# Mutating a minibinder against ankyrin repeat domain-containing protein 39

The target is human ankyrin repeat domain-containing protein 39.

Target sequence: MATPRPCADGPCCSHPSAVLGVQQTLEEMDFERGIWSAALNGDLGRVKHLIQKAEDPSQPDSAGYTALHYASRNGHYAVCQFLLESGAKCDAQTHGGATALHRASYCGHTEIARLLLSHGSNPRVVDDDGMTSLHKAAERGHGDICSLLLQHSPALKAIRDRKARLACDLLPCNSDLRDLLSS

Starting minibinder: MSREELFARVERRLRELIREAAASGSPRGRRLAETLALFLEIMRRERGLDPEDLDRKRLERKYGDEFDPPDFRRDYRVFRAVLEEELRRAR

Backbone model:
Amino acid sequence: MATPRPCADGPCCSHPSAVLGVQQTLEEMDFERGIWSAALNGDLGRVKHLIQKAEDPSQPDSAGYTALHYASRNGHYAVCQFLLESGAKCDAQTHGGATALHRASYCGHTEIARLLLSHGSNPRVVDDDGMTSLHKAAERGHGDICSLLLQHSPALKAIRDRKARLACDLLPCNSDLRDLLSS
Amino acid sequence: MSREELFARVERRLRELIREAAASGSPRGRRLAETLALFLEIMRRERGLDPEDLDRKRLERKYGDEFDPPDFRRDYRVFRAVLEEELRRAR
């Protein structure tokens, strides 16, 4: 990581000593120039600019993540909407099998989950652990997302992950979501 | 030095870095603070492992839902640097 010096222009910021010694990799520099960084940071203007320059809205990075994955996890609704309208593949899977819906569901972004479903995201897609987005939402206790997913696919309640767990098995202790997921 | 004492030293140094990163006021500093806080929790959960076994690929596979990959990979190097420094001081 390239560390900022304390502002050459004035008093500011300390330098955590360990952080000062860490340099950026070529991969980090490529990420920072690309659509992925713009999406991660919610920079809609830069996302629009890059797509106007013919960047592929579904371009995966080295881990298989697309701009839609980053915007979805980080709660950037307008970026997600623009990417989907620009033809981004809503069910693109990372190398770990995660879709943007998995990412939004884990992080509790209900309106982004709704947006993805409205663009045809398939809530039955599983990641490499066999987990659906319902598993992810249940694990984090995101009841609105659990309800939303079940409206679209009630059968999700019965899908077991690779450890034979139903979404209800992942609920936090004393969760009020148990009736929703068990019935 | 005991493993428990080593982890306590690493914990203290990470908390200092988290505080400094959060105080920077930049988006990057806030993301660093968040990621380092997650490494603190991971360290608590993985205290049965030797420090050398807190390997990037193992942790990335096990805790991948908790991070965006670029934050994890960048900030793992910060976490690792702190751990290695405290290991060095323990010798």
């Amino acid at each position: 990581m390239a560390t900022p010096r304390p502002c050459a222009d004035g008093p500011c910021c300390s330098h955590p000593s360990a952080v000062l010694g860490v340099q950026q990799t070529l991969e980090e520099m490529d990420f920072e120039r690309g659509i992925w960084s713009a999406a991660l940071n919610g920079d809609l203007g830069r996302v629009k600019h890059l797509i106007q320059k013919a960047e592929d809205p579904s371009q995966p990075d080295s881990a298989g993540y697309t701009a839609l994955h980053y915007a979805s996890r980080n709660g950037h609704y307008a970026v997600c909407q623009f990417l989907l309208e620009s033809g981004a593949k809503c069910d693109a899977q990372t190398h770990g099998g995660a879709t943007a819906l998995h990412r939004a569901s884990y992080c509790g972004h209900t309106e982004i989950a709704r947006l993805l479903l409205s663009h045809g995201s398939n809530p039955r897609v599983v990641d490499d652990d066999g987990m659906t987005s319902l598993h992810k939402a249940a694990e984090r206790g995101h009841g609105d997302i659990c309800s939303l997913l079940l409206q679209h696919s009630p059968a999700l309640k019965a899908i077991r992950d690779r450890k034979a767990r139903l979404a209800c098995d992942l609920l936090p202790c004393n969760s009020d979501l148990r009736d929703l997921l068990s019935s | 030095m005991s493993r428990e004492e080593l982890f306590a030293r690493v914990e203290r140094r990470l908390r200092e870095l988290i505080r400094e990163a959060a105080a920077s006021g930049s988006p990057r500093g806030r993301r660093l603070a968040e990621t380092l806080a997650l490494f603190l929790e991971i360290m608590r959960r993985e205290r049965g492992l030797d420090p050398e076994d807190l390997d990037r690929k193992r942790l990335e596979r096990k805790y991948g839902d908790e991070f965006d990959p670029p934050d994890f990979r960048r900030d793992y190097r910060v976490f690792r640097a702190v751990l290695e420094e405290e290991l060095r001081r323990a010798r």

All structures here are predicted, and each binding outcome is computed from the modelled interface rather than measured.

## Glu11→Leu and Arg74→Tyr

Introducing Glu11→Leu in the binder's helix 1 and Arg74→Tyr in helix 4 reduces predicted binding. Position 11 has no stable target contact either way, and Tyr74 rests against target Glu28 as the arginine did. The binder shifts, however, gaining contacts with target His15 and Leu20 while its Pro69 leaves target Tyr70 and its Arg73 loses a salt bridge to target Glu27. That trade may be unfavorable. The starting sequence remains the working design.

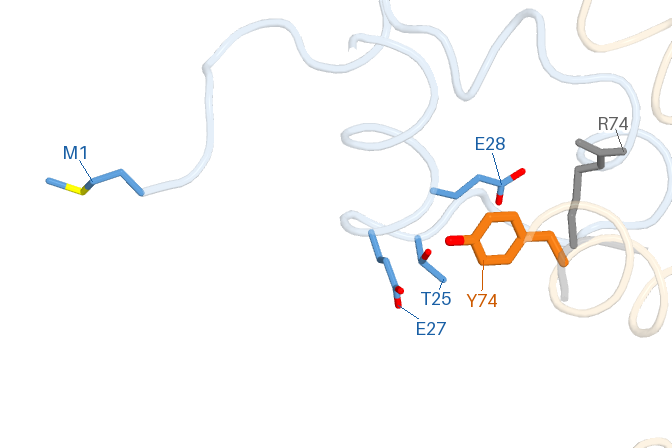
Binder Arg74→Tyr, with the old side chain gray, the new one orange, and target Met1, Thr25, Glu27 and Glu28 blue. In every panel, a dashed line is a polar contact in that particular model; only those that persist from model to model count as bonds in the text.

## Glu5→Arg and Arg74→Tyr

Pairing Glu5→Arg with Arg74→Tyr is predicted to be damaging, and the variant is dropped. Position 5, in helix 1, stays out of the interface, while Tyr74 lies against target Glu28. The pose moves, letting binder Arg28 and Arg31 form salt bridges with target Glu32, but binder Pro69 again separates from target Tyr70. The new charge pairs apparently do not compensate for the disturbed fit.

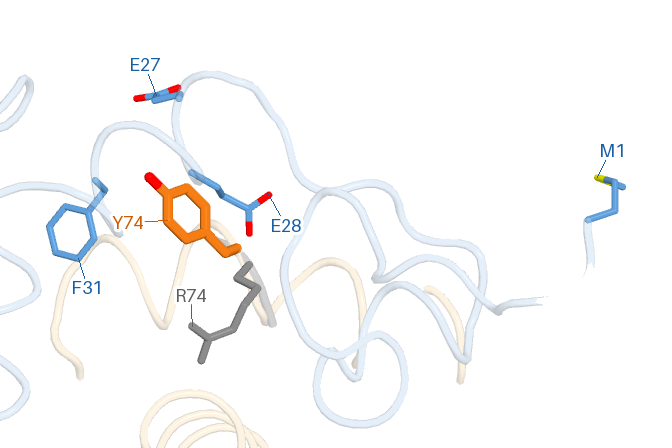
Binder Arg74→Tyr beside target Met1, Glu27, Glu28 and Phe31.

## Leu17→Ile and Asp65→Met

With Leu17→Ile and Asp65→Met, predicted binding is greatly reduced. Binder Leu17, in helix 1, only grazes target Val19, whereas Asp65, in helix 3, sits against target Tyr106 and forms a salt bridge with target Lys136. Methionine cannot supply that negative charge, making it the likelier culprit. The variant has no reliable docked arrangement, though, so its contacts cannot be checked. Neither mutation is kept.

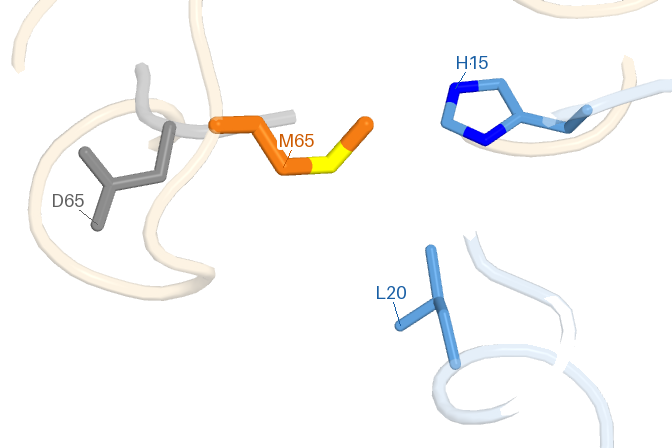
Binder Asp65→Met, with the old binder overlaid on the new pose and target His15 and Leu20 drawn.

## Ala23→Arg and Tyr76→Phe

The combination of Ala23→Arg in helix 1 and Tyr76→Phe in helix 4 is predicted to be advantageous. One adds a positive charge and the other removes a hydroxyl, but neither position touches the target consistently, before or after. The contacts therefore do not explain the gain. Both mutations enter the working design.

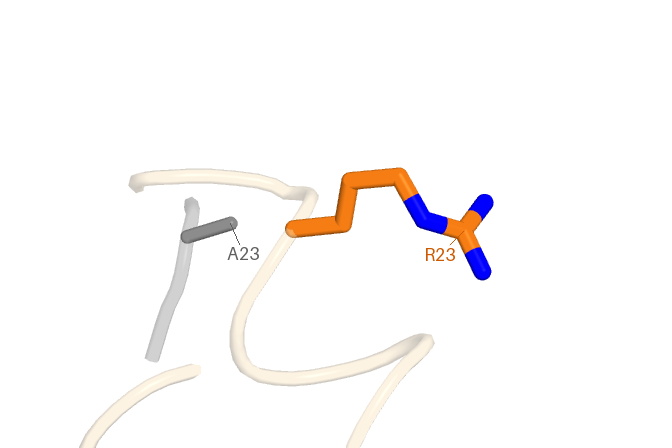
Binder Ala23→Arg, with no target residue near enough to draw.

## Asp65→Glu and Arg77→Thr

The variant carrying Asp65→Glu and Arg77→Thr shows sharply reduced predicted binding and is discarded. Glu65 retains the packing with target Tyr106 and the salt bridge to Lys136. Its backbone hydrogen bond, however, moves from target Arg73 to Arg103, and its charge now lies near target Asp127 instead of Glu139.

In helix 4, the short, neutral Thr77 gives up the arginine's salt bridge to target Glu28. The binder also shifts, separating its Gly64 from target Arg103 and its Pro69 from target Tyr70. The longer acid, the missing positive charge or both could be responsible.

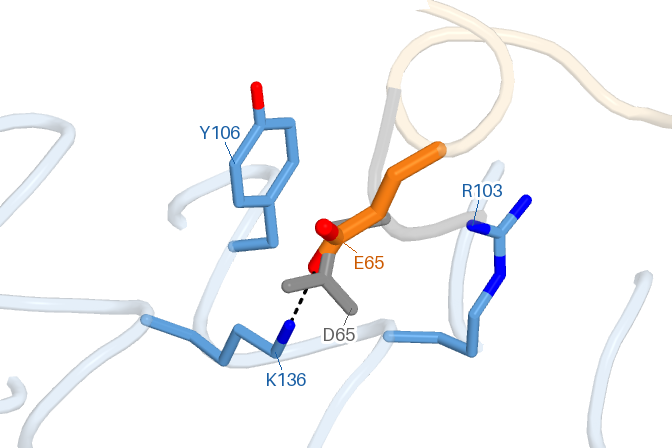
Binder Asp65→Glu with target Arg103, Tyr106 and Lys136.

## Pro69→Leu and Pro70→Phe

Making Pro69→Leu and Pro70→Phe together is predicted to be severely damaging. These prolines begin helix 4 and nestle among the target's aromatic rings, Pro69 against Tyr65 and Tyr70, and Pro70 against Phe31 and Tyr70. Proline offers a compact surface for such rings and also stiffens the backbone. Larger side chains probably spoil that fit, although the variant cannot be placed on the target with confidence. The working design keeps its prolines.

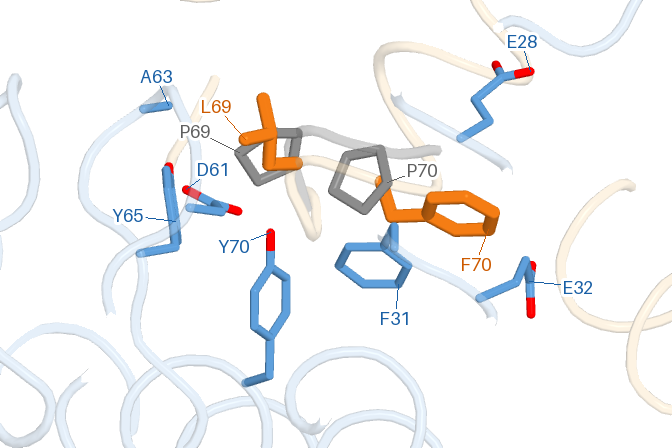
Binder Pro69→Leu and Pro70→Phe among target residues including Phe31, Tyr65 and Tyr70.

## Asp65→Gln and Phe67→Asp

Asp65→Gln plus Phe67→Asp greatly reduces predicted binding, so neither is retained. Glutamine is polar but lacks the charge to form a salt bridge with target Lys136. Binder Phe67, in the loop before helix 4, hydrogen-bonds to target Arg103 through its backbone, and an aspartate might change how that loop sits. Both explanations are tentative because no dependable pose emerges.

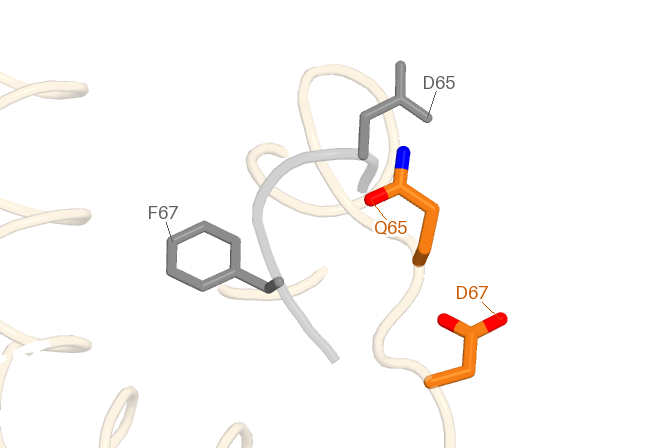
Binder Asp65→Gln and Phe67→Asp, with the old binder overlaid on the new pose and no target residue within drawing range.

## Arg28→Met and Asp65→Phe

Combining Arg28→Met with Asp65→Phe is predicted to be highly damaging, and the working design stands. Its Arg28, in helix 2, has no persistent target contact, so suspicion falls on position 65. Phenylalanine adds bulk and removes the partner for target Lys136. As with the other variants that neutralize this position, the binder's placement becomes uncertain.

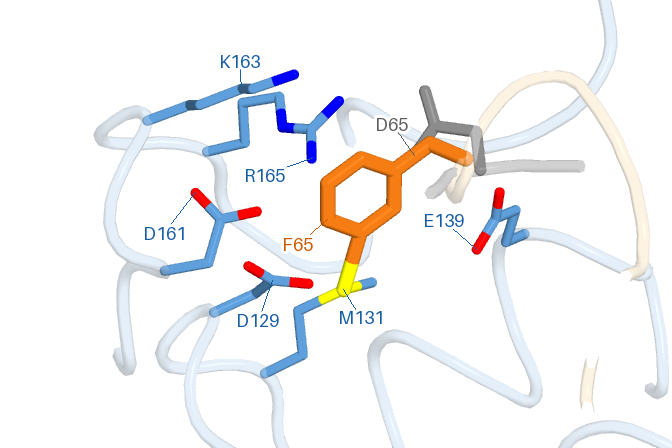
Binder Asp65→Phe, with the old binder overlaid on the new pose, near target residues including Asp129, Met131 and Glu139.

## Gly64→Tyr and Arg77→Lys

With Gly64→Tyr and Arg77→Lys, predicted binding is improved. Tyr64, in helix 3, preserves the backbone hydrogen bond to target Arg103 and adds hydrogen bonds to target Asp127, Asp129 and Lys136. Lys77 stays positive and maintains the salt bridge to target Glu28. The added polar contacts are a plausible source of the gain, but the mutations are not tested separately. Both are carried forward.

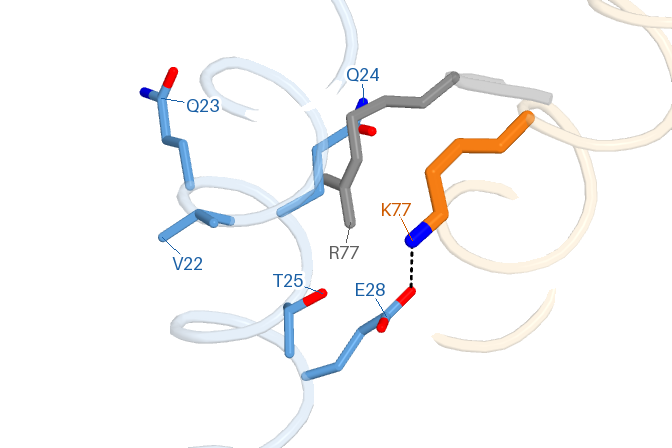
Binder Arg77→Lys alongside target Val22, Gln23, Gln24, Thr25 and Glu28.

## Arg74→Tyr and Phe76→Tyr

Arg74→Tyr together with the reversion Phe76→Tyr is predicted to be damaging. Tyr74 keeps the contact with target Glu28, extends to Val22 and Gln24, and hydrogen-bonds to target Ser17. Position 76 remains outside the interface, while binder Glu66 loses its packing against target Tyr106. That loss or the restored hydroxyl at 76 may outweigh the broader contact surface. The variant is set aside.

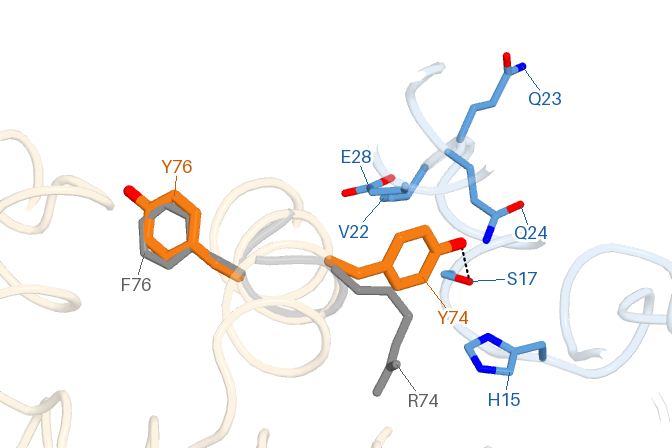
Binder Arg74→Tyr and Phe76→Tyr, with the old binder overlaid on the new pose, near target residues including Ser17, Val22, Gln24 and Glu28.

## Ala8→Ser and Arg74→Tyr

When Ala8→Ser accompanies Arg74→Tyr, predicted binding is reduced. Position 8, in helix 1, makes no lasting target contact, and Tyr74 now reaches target Phe31 as well as Glu28. Contacts appear near the target's N-terminus, but binder Glu66 no longer rests on target Tyr106, and binder Arg73 loses its salt bridge to target Glu27. These losses may matter more than the gains. The working design stays as it is.

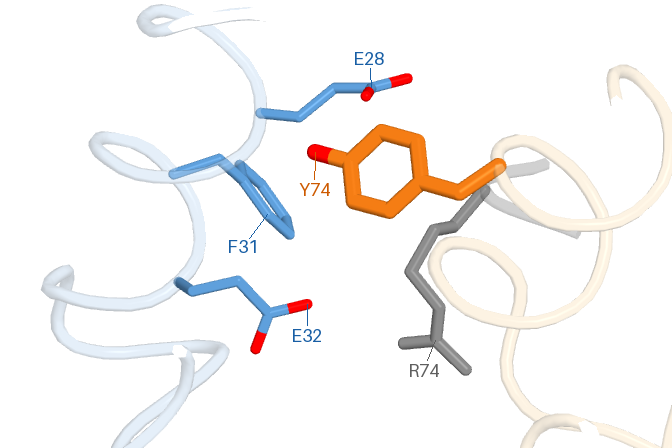
Binder Arg74→Tyr, with the old binder overlaid on the new pose, beside target Glu28, Phe31 and Glu32.

## Tyr64→Ala and Arg74→Tyr

The pair Tyr64→Ala and Arg74→Tyr is predicted to be slightly advantageous and joins the working design. Ala64 gives up the hydrogen bonds to target Asp127, Asp129 and Lys136 but keeps the backbone bond to Arg103, suggesting that the tyrosine's extra bonds are dispensable. Tyr74 lies against target Val22 and Gln24 instead of Glu28.

Since Tyr74 also appears in variants that fare worse, its effect may depend on its partner mutation, or those partners may drive the outcomes themselves.

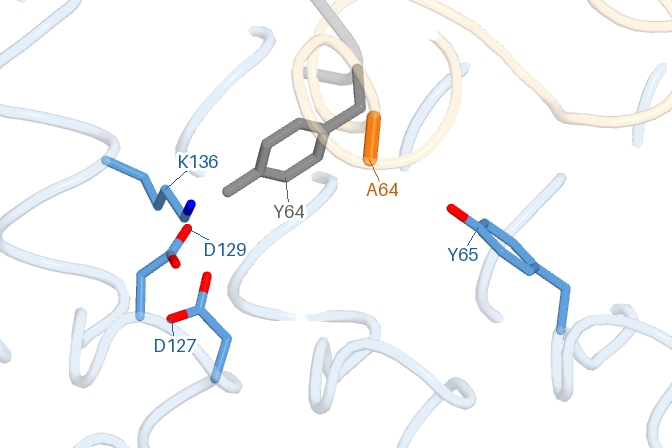
Binder Tyr64→Ala with target Tyr65, Asp127, Asp129 and Lys136.

## Arg28→Leu and Lys77→Arg

Arg28→Leu with Lys77→Arg slightly improves predicted binding. Where Arg28 has no stable partner, Leu28 settles against target Arg5 and Pro6, loop residues whose aliphatic portions can suit leucine. Arg77 keeps the lysine's salt bridge to target Glu28 and hydrogen bond to the Gln23 backbone, while touching target Thr25 in place of Val22.

Some contacts disappear, including binder Glu66's packing with target Tyr106, so that loss alone does not decide an outcome. Both mutations are kept.

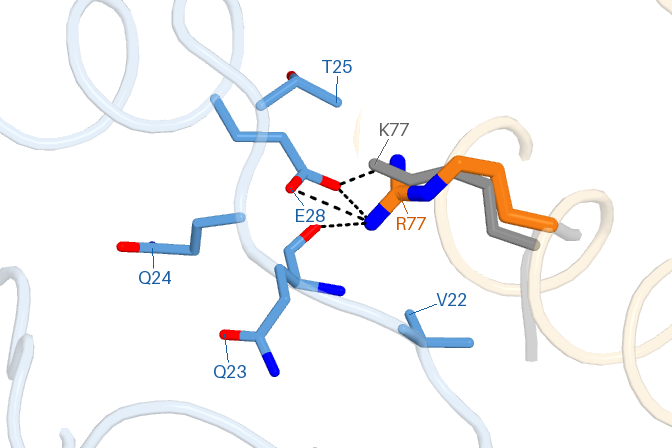
Binder Lys77→Arg next to target Val22, Gln23, Gln24, Thr25 and Glu28.

## Leu28→Arg and Tyr74→Arg

The double reversion Leu28→Arg and Tyr74→Arg is predicted to be mildly damaging. Arg28 loses the leucine's contact with target Arg5 and Pro6, and position 74 only brushes the target with either side chain. The pose shifts, restoring binder Glu66's packing with target Tyr106 but breaking binder Arg77's hydrogen bond to the target Gln23 backbone. This fits a modest benefit from Leu28 without isolating it. The variant is not adopted.

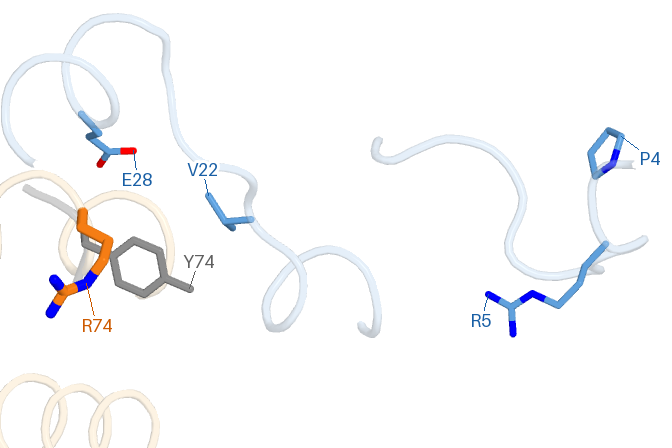
Binder Tyr74→Arg with target Pro4, Arg5, Val22 and Glu28.

## The resulting design

The best design overall carries Ala23→Arg, Arg28→Leu, Gly64→Ala, Arg74→Tyr and Tyr76→Phe. Its predicted binding is greatly improved over the start, and its interface is modelled with confidence.

Final sequence: MSREELFARVERRLRELIREAARSGSPLGRRLAETLALFLEIMRRERGLDPEDLDRKRLERKYADEFDPPDFRYDFRVFRAVLEEELRRAR

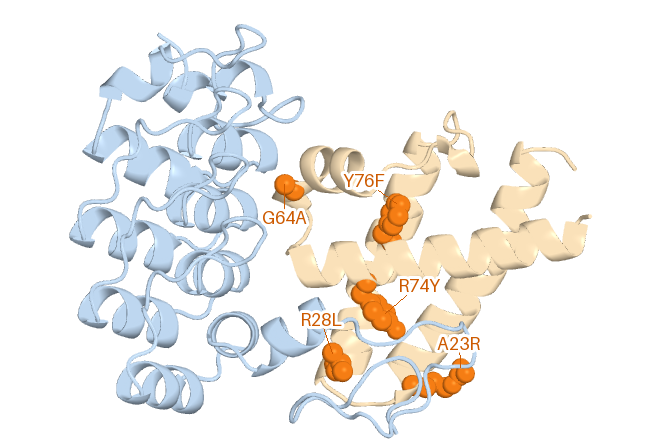
The whole final complex, with the target pale blue, the binder pale orange and side chains that differ from the start as orange spheres.

## What the predictions favor

Binder positions 64 to 70 form the heart of the modelled interface. The backbone of residues 64 to 67 hydrogen-bonds to target Arg73 and Arg103, and binder Asp68, never mutated here, forms salt bridges with both. The predictions favor aspartate at 65, facing target Tyr106 and Lys136, and compact prolines at 69 and 70, facing target Phe31, Tyr65 and Tyr70. Alanine suffices at 64.

Along helix 4, the favored designs offer positive charge to the target's acids: binder Arg73 for target Glu27, and arginine or lysine at 77 for target Glu28. Leucine at 28 may add a little, Tyr74 has mixed results, and the binder's Arg23 and Phe76 are favored as a pair without steady target contact.

The predictions argue most strongly against replacing binder Asp65, putting bulky residues at 69 and 70, or removing the charge at 77, although each mutation is tested only alongside another. They also discourage gaining peripheral contacts at the cost of pulling binder Pro69 away from target Tyr70.